# Fitting a nanobody to a bacterial DUF971 protein

The target was a bacterial protein containing a DUF971 domain. The site lay mainly on its β-strands and the adjoining loops.

Target sequence: MPTRPVDLKKADEQTLQIDWEDGETSFYPLAFLRRRCPCASCEEARHAKTASNPFRVLQPHEIITDQVTVVRAEVVGRYALHFDWSDGHHEGIYTFDFLRELAQEEVCRKLKEEREQTKG

Starting nanobody (VHH): EVQLVESGGGLVQPGGSLRLSCVGSGRNVSLSDAGWYRQAPGQEPEFLARIPLLRPTEYADSVKGRFTISRDLAKSTVYLQMDYLKPEDTAVYYCNARIYRSREEAWGQGTQVTVSS

Predicted structure:
């Protein structure tokens, strides 16, 4: 049974907070989430960079700034979140399992540590 | 199918408190945009509160500061905490929620709240 969120919050203008039913809390930089969008287009773009094509010119939609935010979010069934991003992207479905995996990445872990220490 | 079921209504004295619950069941119920309304006999329906996902909660001026909407996504439940109740709060209270990827909304059957000495 995947752990489900109890609540979602913007911890600040650039940070998503998820409170989970098992008592855990995760923090995600919004730009990090956007760059990790699991949709087919985003996977293709990441794969193209891994293929080491030095002559490839990035298209405007492939450039994700640190300023990207979430315009709208929805819960999908009992297993995922869907986001509409400020850059117009809206194709990714982020499963709860995927979000919990992302929470273990260094950027998210450091962000959680920083916020818990600063907050007291 | 989508169903919303309210509970927690009842009789309470002025100044008292009640907590209403609205439990959603069925496929594709989205608690990403849920709210509470009420209707007293002979009155138009009145919006009370709305809780969108990742955006500020909204309250009608008549209940701001006294009513609090909240949500537990894991339990598919939306709550309305009502404090400092007045006789004017007597009504049937309805929850509603948006159906995922639809402009349609689901409504509960209502729960009666009576504030009387």
């Amino acid at each position: 049974m995947p752990t489900r969120p109890v609540d979602l919050k913007k911890a600040d203008e650039q940070t998503l907070q998820i409170d989970w039913e098992d008592g855990e809390t995760s923090f995600y930089p919004l730009a990090f989430l956007r760059r990790r969008c699991p949709c087919a287009s985003c996977e293709e773009a990441r794969h193209a960079k891994t293929a080491s094509n030095p002559f490839r010119v990035l298209q405007p939609h492939e450039i994700i700034t640190d300023q990207v935010t979430v315009v709208r979010a929805e819960v999908v069934g009992r297993y995922a979140l869907h986001f509409d991003w400020s850059d117009g992207h809206h194709e990714g479905i982020y499963t709860f399992d995927f979000l919990r995996e992302l929470a273990q990445e260094e950027v998210c872990r450091k962000l959680k540590e920083e916020r818990e220490q600063t907050k007291g | 199918e989508v169903q919303l079921v309210e509970s927690g209504g009842g009789l309470v004295q002025p100044g008292g408190s009640l907590r209403l619950s609205c439990v959603g069941s069925g496929r594709n119920v989205s608690l990403s945009d849920a709210g509470w309304y009420r209707q007293a006999p002979g009155q138009e329906p009145e919006f009370l509160a709305r809780i969108p996902l990742l955006r500020p909660t909204e309250y009608a001026d008549s209940v701001k500061g006294r009513f609090t909407i909240s949500r537990d996504l894991a339990k598919s439940t939306v709550y309305l905490q009502m404090d400092y109740l007045k006789p004017e709060d007597t009504a049937v209270y309805y929850c509603n929620a948006r159906i995922y990827r639809s402009r349609e909304e689901a409504w509960g059957q209502g729960t009666q709240v009576t504030v009387s000495s």

Residues were numbered sequentially along each chain, not by an antibody scheme. All structures and outcomes here were computed rather than measured, and may not reflect real binding.

At the outset, the binder's CDR2 residues L53 and L54 lay against a largely hydrophobic patch around the target's L8 and A73. In CDR1, S32 hydrogen-bonded to the backbone of target V75, while framework residues L73 and A74 made backbone hydrogen bonds with target V6 and P5. Each candidate was made from, and compared with, the best binder so far, called the working design.

## CDR3 and CDR1 near the target's E74

Introducing R101Y in CDR3 brought a decline in predicted binding. The arginine had only grazed target E74 and H82, and the tyrosine candidate could not be placed reliably. Losing a positive charge near the glutamate may have mattered.

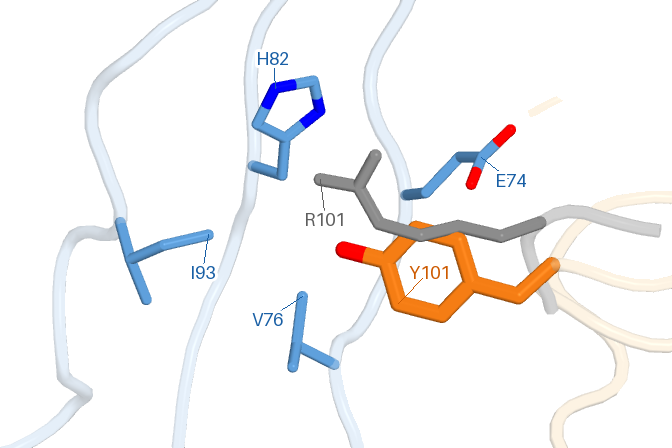
R101Y beside target E74, V76, H82 and I93, with the old side chain gray, the new one orange and target residues blue. Only one of the repeated predictions is pictured each time, with dashes for its possible hydrogen bonds; the text goes by what most predictions agree on, which may be fewer bonds.

N28D in CDR1 yielded a binder predicted to grip the target more firmly, and it became the working design. The asparagine had no stable contact, and the aspartate only brushed target G77. Elsewhere, binder L73 and A74 gained packing against target D7 and V6, respectively, and binder Y100 shifted its packing from target E74 and V76 to R72. The benefit therefore seemed indirect.

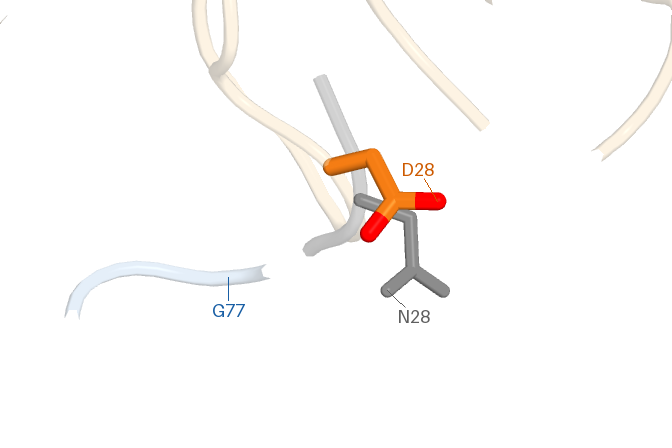
N28D beside target G77.

Carrying S32I+Y100F, the binder was greatly impaired in predicted binding. Serine had rested on target E74 and hydrogen-bonded to the V75 backbone, while tyrosine had lain against target R72, its backbone bonded to E74. No dependable pose remained. Both substitutions removed a hydroxyl, and isoleucine could not supply serine's side-chain bond, but their effects were not separable.

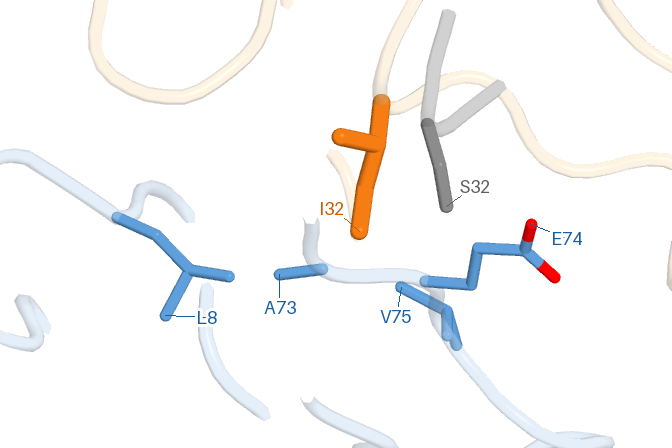
S32I among target L8, A73, E74 and V75.

## The CDR2 leucines

The binder with L53I+Y100W was predicted to underperform the working design. Isoleucine kept leucine's contacts with target L8 and A73 but lost E74, and binder L54 came away from target A73. Tryptophan preserved the contacts of Y100, so the visible losses lay in CDR2.

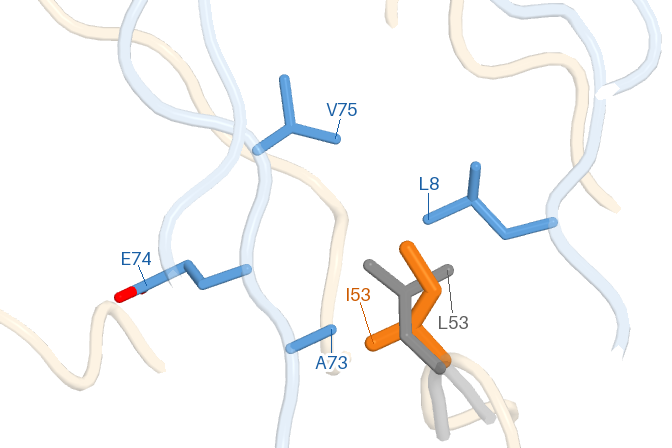
L53I among target L8, A73, E74 and V75.

The V29Y+L53V candidate was expected to bind less tightly. Like isoleucine, valine at 53 reached target L8 and A73 but not E74. In CDR1, tyrosine only skimmed target G77 and R78, adding little to valine's marginal contact with R78. In the framework, a new salt bridge from R71 to target D7 and packing of L73 on target L8 did not compensate.

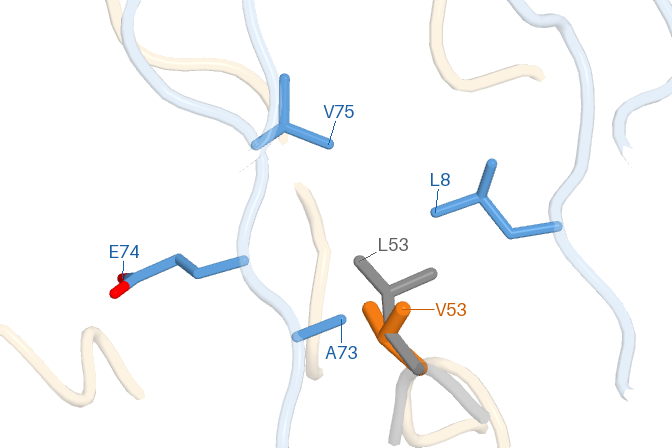
L53V among target L8, A73, E74 and V75.

L54I rendered the binder less potent in predicted binding. Leucine had nestled among target L8, K9, K10, L16, A73 and F83, whereas the isoleucine candidate had no reliable pose. The two side chains are isomers, which suggested that this pocket was sensitive to shape: isoleucine branches at the β-carbon, closer to the backbone.

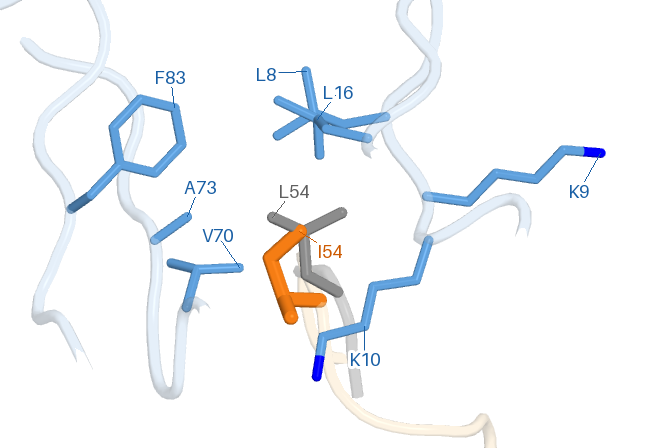
L54I among target L8, K9, K10, L16, V70, A73 and F83.

Introducing L53I alone lowered predicted binding. Contacts with target L8 and A73 again survived while that with E74 disappeared. This substitution was thus sufficient for a loss without Y100W, probably because a β-branched side chain could not span the patch as leucine did.

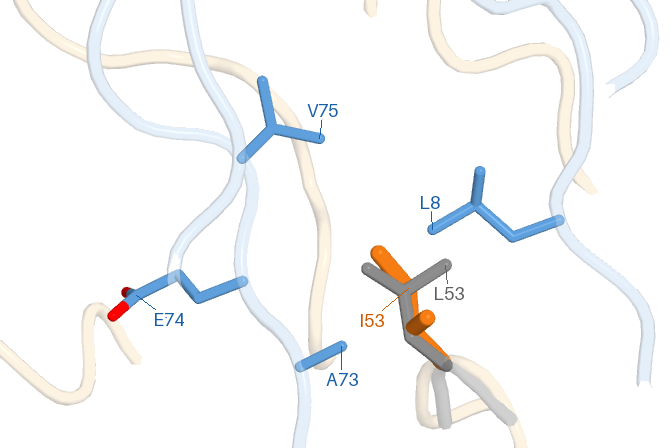
L53I beside target L8, A73, E74 and V75.

L54T yielded a binder predicted to grip far less firmly. Leucine's broad packing gave way to an uncertain pose. Threonine is β-branched like isoleucine, but also smaller and polar, so it probably filled the target's pocket poorly and brought a hydroxyl into nonpolar surroundings.

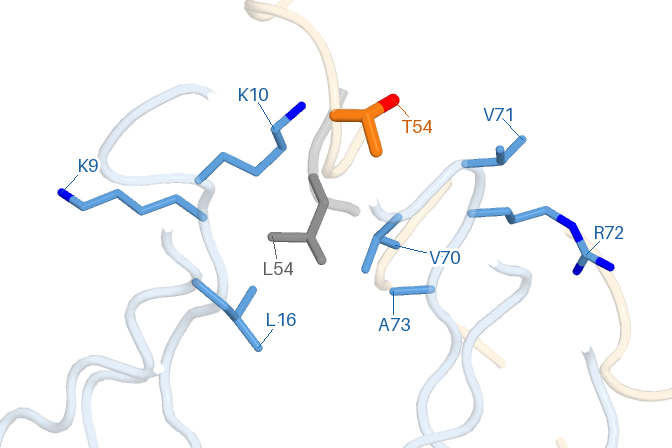
L54T among target K9, K10, L16, V70, R72 and A73.

## The CDR1 loop

Carrying V29I+D33N, the binder was severely impaired in predicted binding and could not be placed with confidence. V29 had scarcely reached target R78, and D33 had no persistent target contact. The contacts did not explain so large a loss, and neither substitution could be singled out.

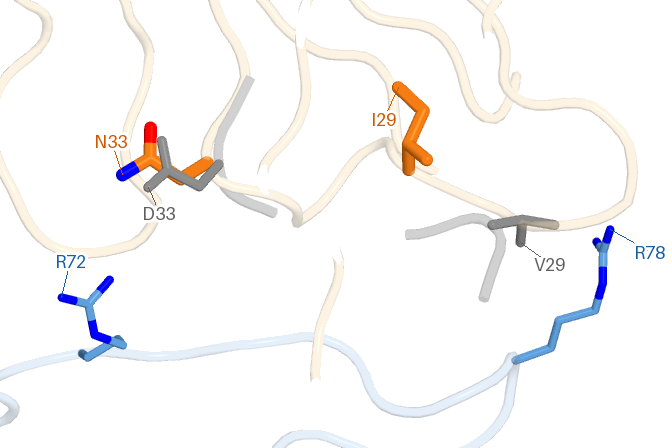
V29I+D33N laid onto the earlier design's pose, with target R72 and R78.

The binder with S30R was predicted to fall far short of the working design. Serine had lain lightly against target E74 and V75, and arginine left no trustworthy pose. Although the glutamate offered an opposite charge, there may have been too little room for so long a side chain.

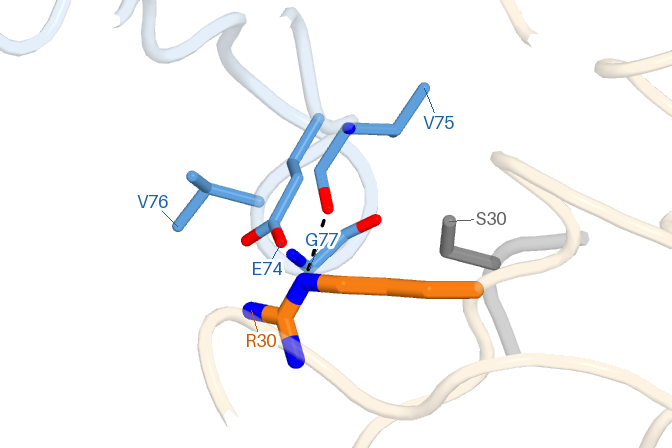
S30R beside target E74, V75, V76 and G77.

The S32K candidate was expected to bind much less tightly, and its pose was also unresolved. Lysine replaced the compact serine that had fitted against target E74 and bonded to the V75 backbone. Together with the earlier isoleucine candidate, this suggested that a short hydrogen-bonding group suited the position better than bulk or charge.

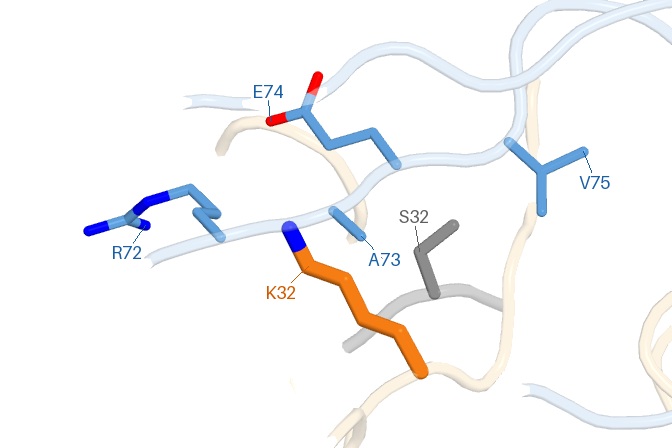
S32K among target R72, A73, E74 and V75.

D28S rendered the binder neither more nor less potent in predicted binding, and D28 was retained. Serine gave up the faint contact with target G77 at no evident cost. The earlier gain from N28D was therefore unlikely to have depended on negative charge.

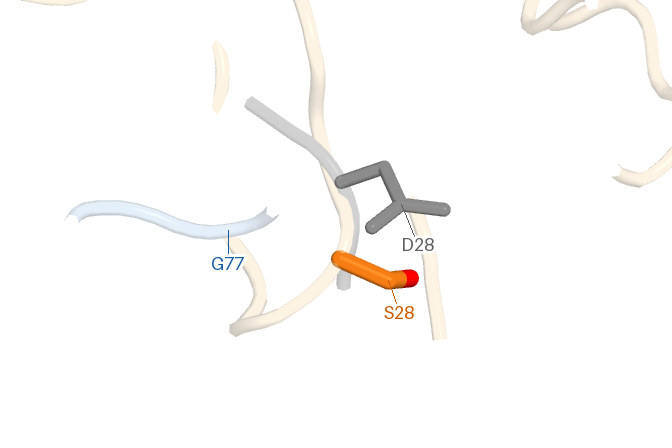
D28S beside target G77.

## Around the target's R72 and R78

Introducing R55W+Y100L brought a steep decline in predicted binding, with no credible pose. In CDR2, tryptophan removed a positive charge close to target R72, which might have been expected to help. However, it also added bulk, while leucine removed the ring that had lain against that same arginine. Either could have been responsible.

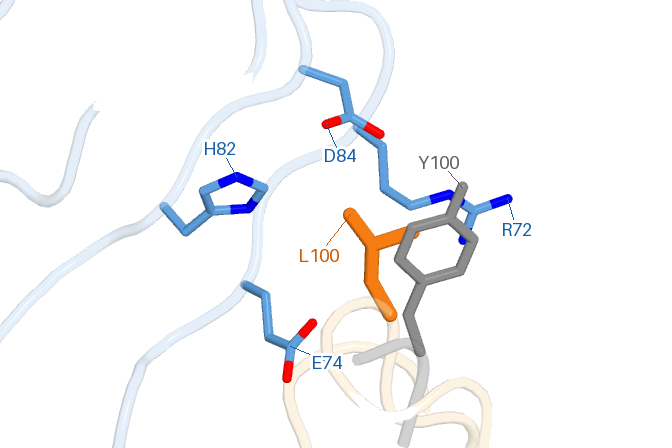
Y100L beside target R72, E74, H82 and D84.

V29G+R55K yielded a binder predicted to grip more firmly, and both substitutions joined N28D in the working design. Local contacts changed little: glycine still just brushed target R78, and lysine still placed a like charge near target R72. However, the backbone of binder G26 gained a hydrogen bond to target R78. Glycine's flexibility may have let CDR1 settle there, although neither substitution was tested alone.

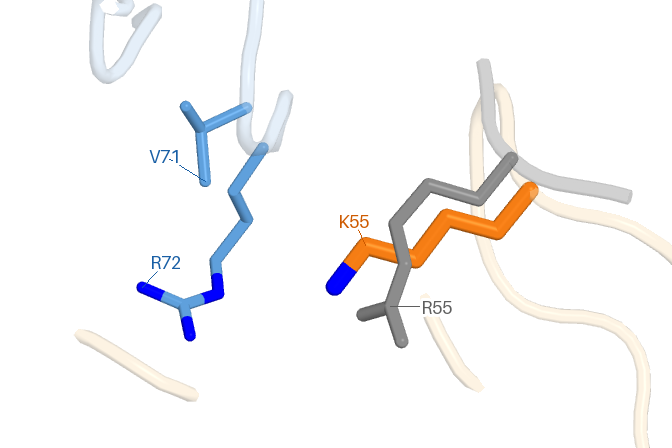
R55K beside target V71 and R72.

Carrying Y100K, the binder was impaired in predicted binding. Lysine kept the packing on target R72 and the backbone bond to E74, and added a salt bridge with target D84. Yet it also put a positive charge beside R72, and backbone hydrogen bonds from binder G26 to target R78 and binder R101 to target E74 were lost. These costs apparently outweighed the new ion pair.

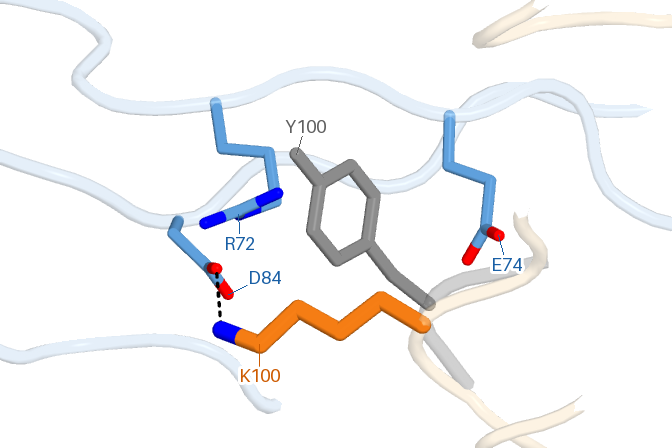
Y100K beside target R72, E74 and D84.

The binder with G26S+G29S was predicted to underperform the working design. Position 26 lost its backbone bond to target R78, and position 29 now grazed target G77 instead of R78. Binder S30 traded packing on target V75 for a hydrogen bond to its backbone. Glycine tolerates backbone angles unfavorable for serine, so one or both substitutions may have reshaped the loop.

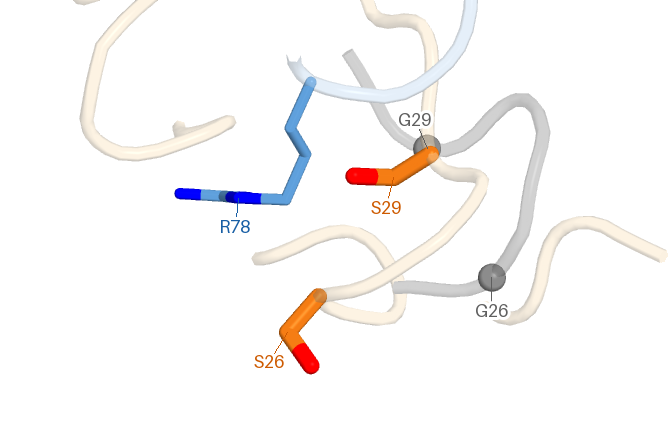
G26S+G29S near target R78, with the old binder laid onto the new pose.

The P52E+Y100H candidate was expected to bind more tightly and became the working design. In CDR2, proline had made no lasting target contact, whereas glutamate formed a salt bridge with target R72. Histidine preserved tyrosine's packing on R72 and its backbone bond to target E74, although binder L73 lost contact with target D7. The salt bridge was a plausible source of the gain, but it was not tested in isolation.

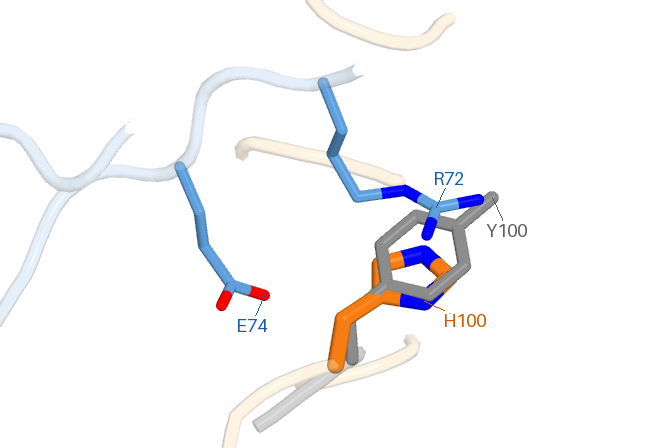
Y100H beside target R72 and E74.

## The CDR1 rim and the CDR2 pocket

R27Y rendered the binder about equally potent in predicted binding and was not kept. Arginine had only skirted target G77 and R78, whereas tyrosine lay against target V76, G77 and Y79. Meanwhile, binder G24 lost a backbone hydrogen bond to target R78, which may have offset the added packing.

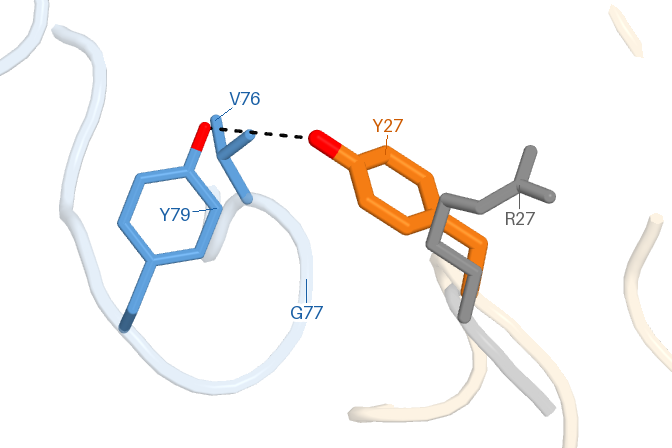
R27Y beside target V76, G77 and Y79.

Introducing L54Y reduced predicted binding. Tyrosine retained leucine's contacts with target K9, K10, L16 and V70 but lost L8 and A73. In the framework, G24 lost its bond to target R78, and A74 lost both its backbone bond with target P5 and its packing on V6. The ring was probably too large to sit as leucine had, and so displaced the binder.

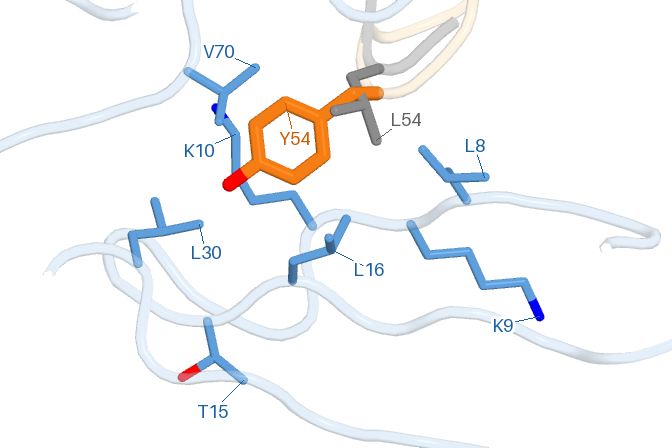
L54Y among target L8, K9, K10, L16 and V70.

## The interface as a whole

The best design carried N28D+V29G+P52E+R55K+Y100H. Its predicted binding was far better than that of the starting nanobody, and its interface was modelled with confidence.

Final sequence: EVQLVESGGGLVQPGGSLRLSCVGSGRDGSLSDAGWYRQAPGQEPEFLARIELLKPTEYADSVKGRFTISRDLAKSTVYLQMDYLKPEDTAVYYCNARIHRSREEAWGQGTQVTVSS

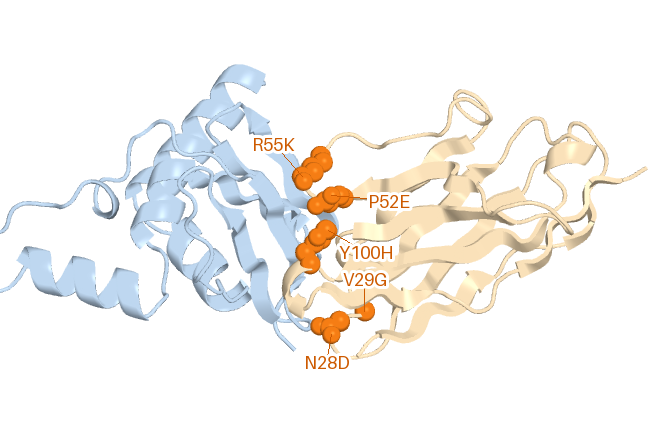
The final complex, with the target pale blue, the binder pale orange and side chains that differ from the start as orange spheres.

The predictions favored leucine at binder positions 53 and 54, the first spanning target L8, A73 and E74 and the second filling the pocket beside target L16. β-Branched replacements fared worse at both positions, as did tyrosine at 54. Along target E74 to G77, small serines were preferred at binder positions 30 and 32 over long, positively charged side chains.

Near target R72, the favored combination was glutamate at binder position 52 and histidine at 100, whereas lysine at 100 was best avoided. Arginine was preferred to tyrosine at binder position 101, beside target E74. Glycines at 26 and 29 accompanied the best CDR1 arrangement, in which the backbones of binder G24 and G26 bonded to target R78, while positions 27 and 28 allowed some variation.

The framework also carried part of the interface, through backbone bonds from binder L73 and A74 to the target's R4 to V6 and a hydrogen bond from binder S76 to target R78. Overall, the predictions favored closely fitting side chains that preserved these backbone bonds over extra bulk or new contacts gained at their expense.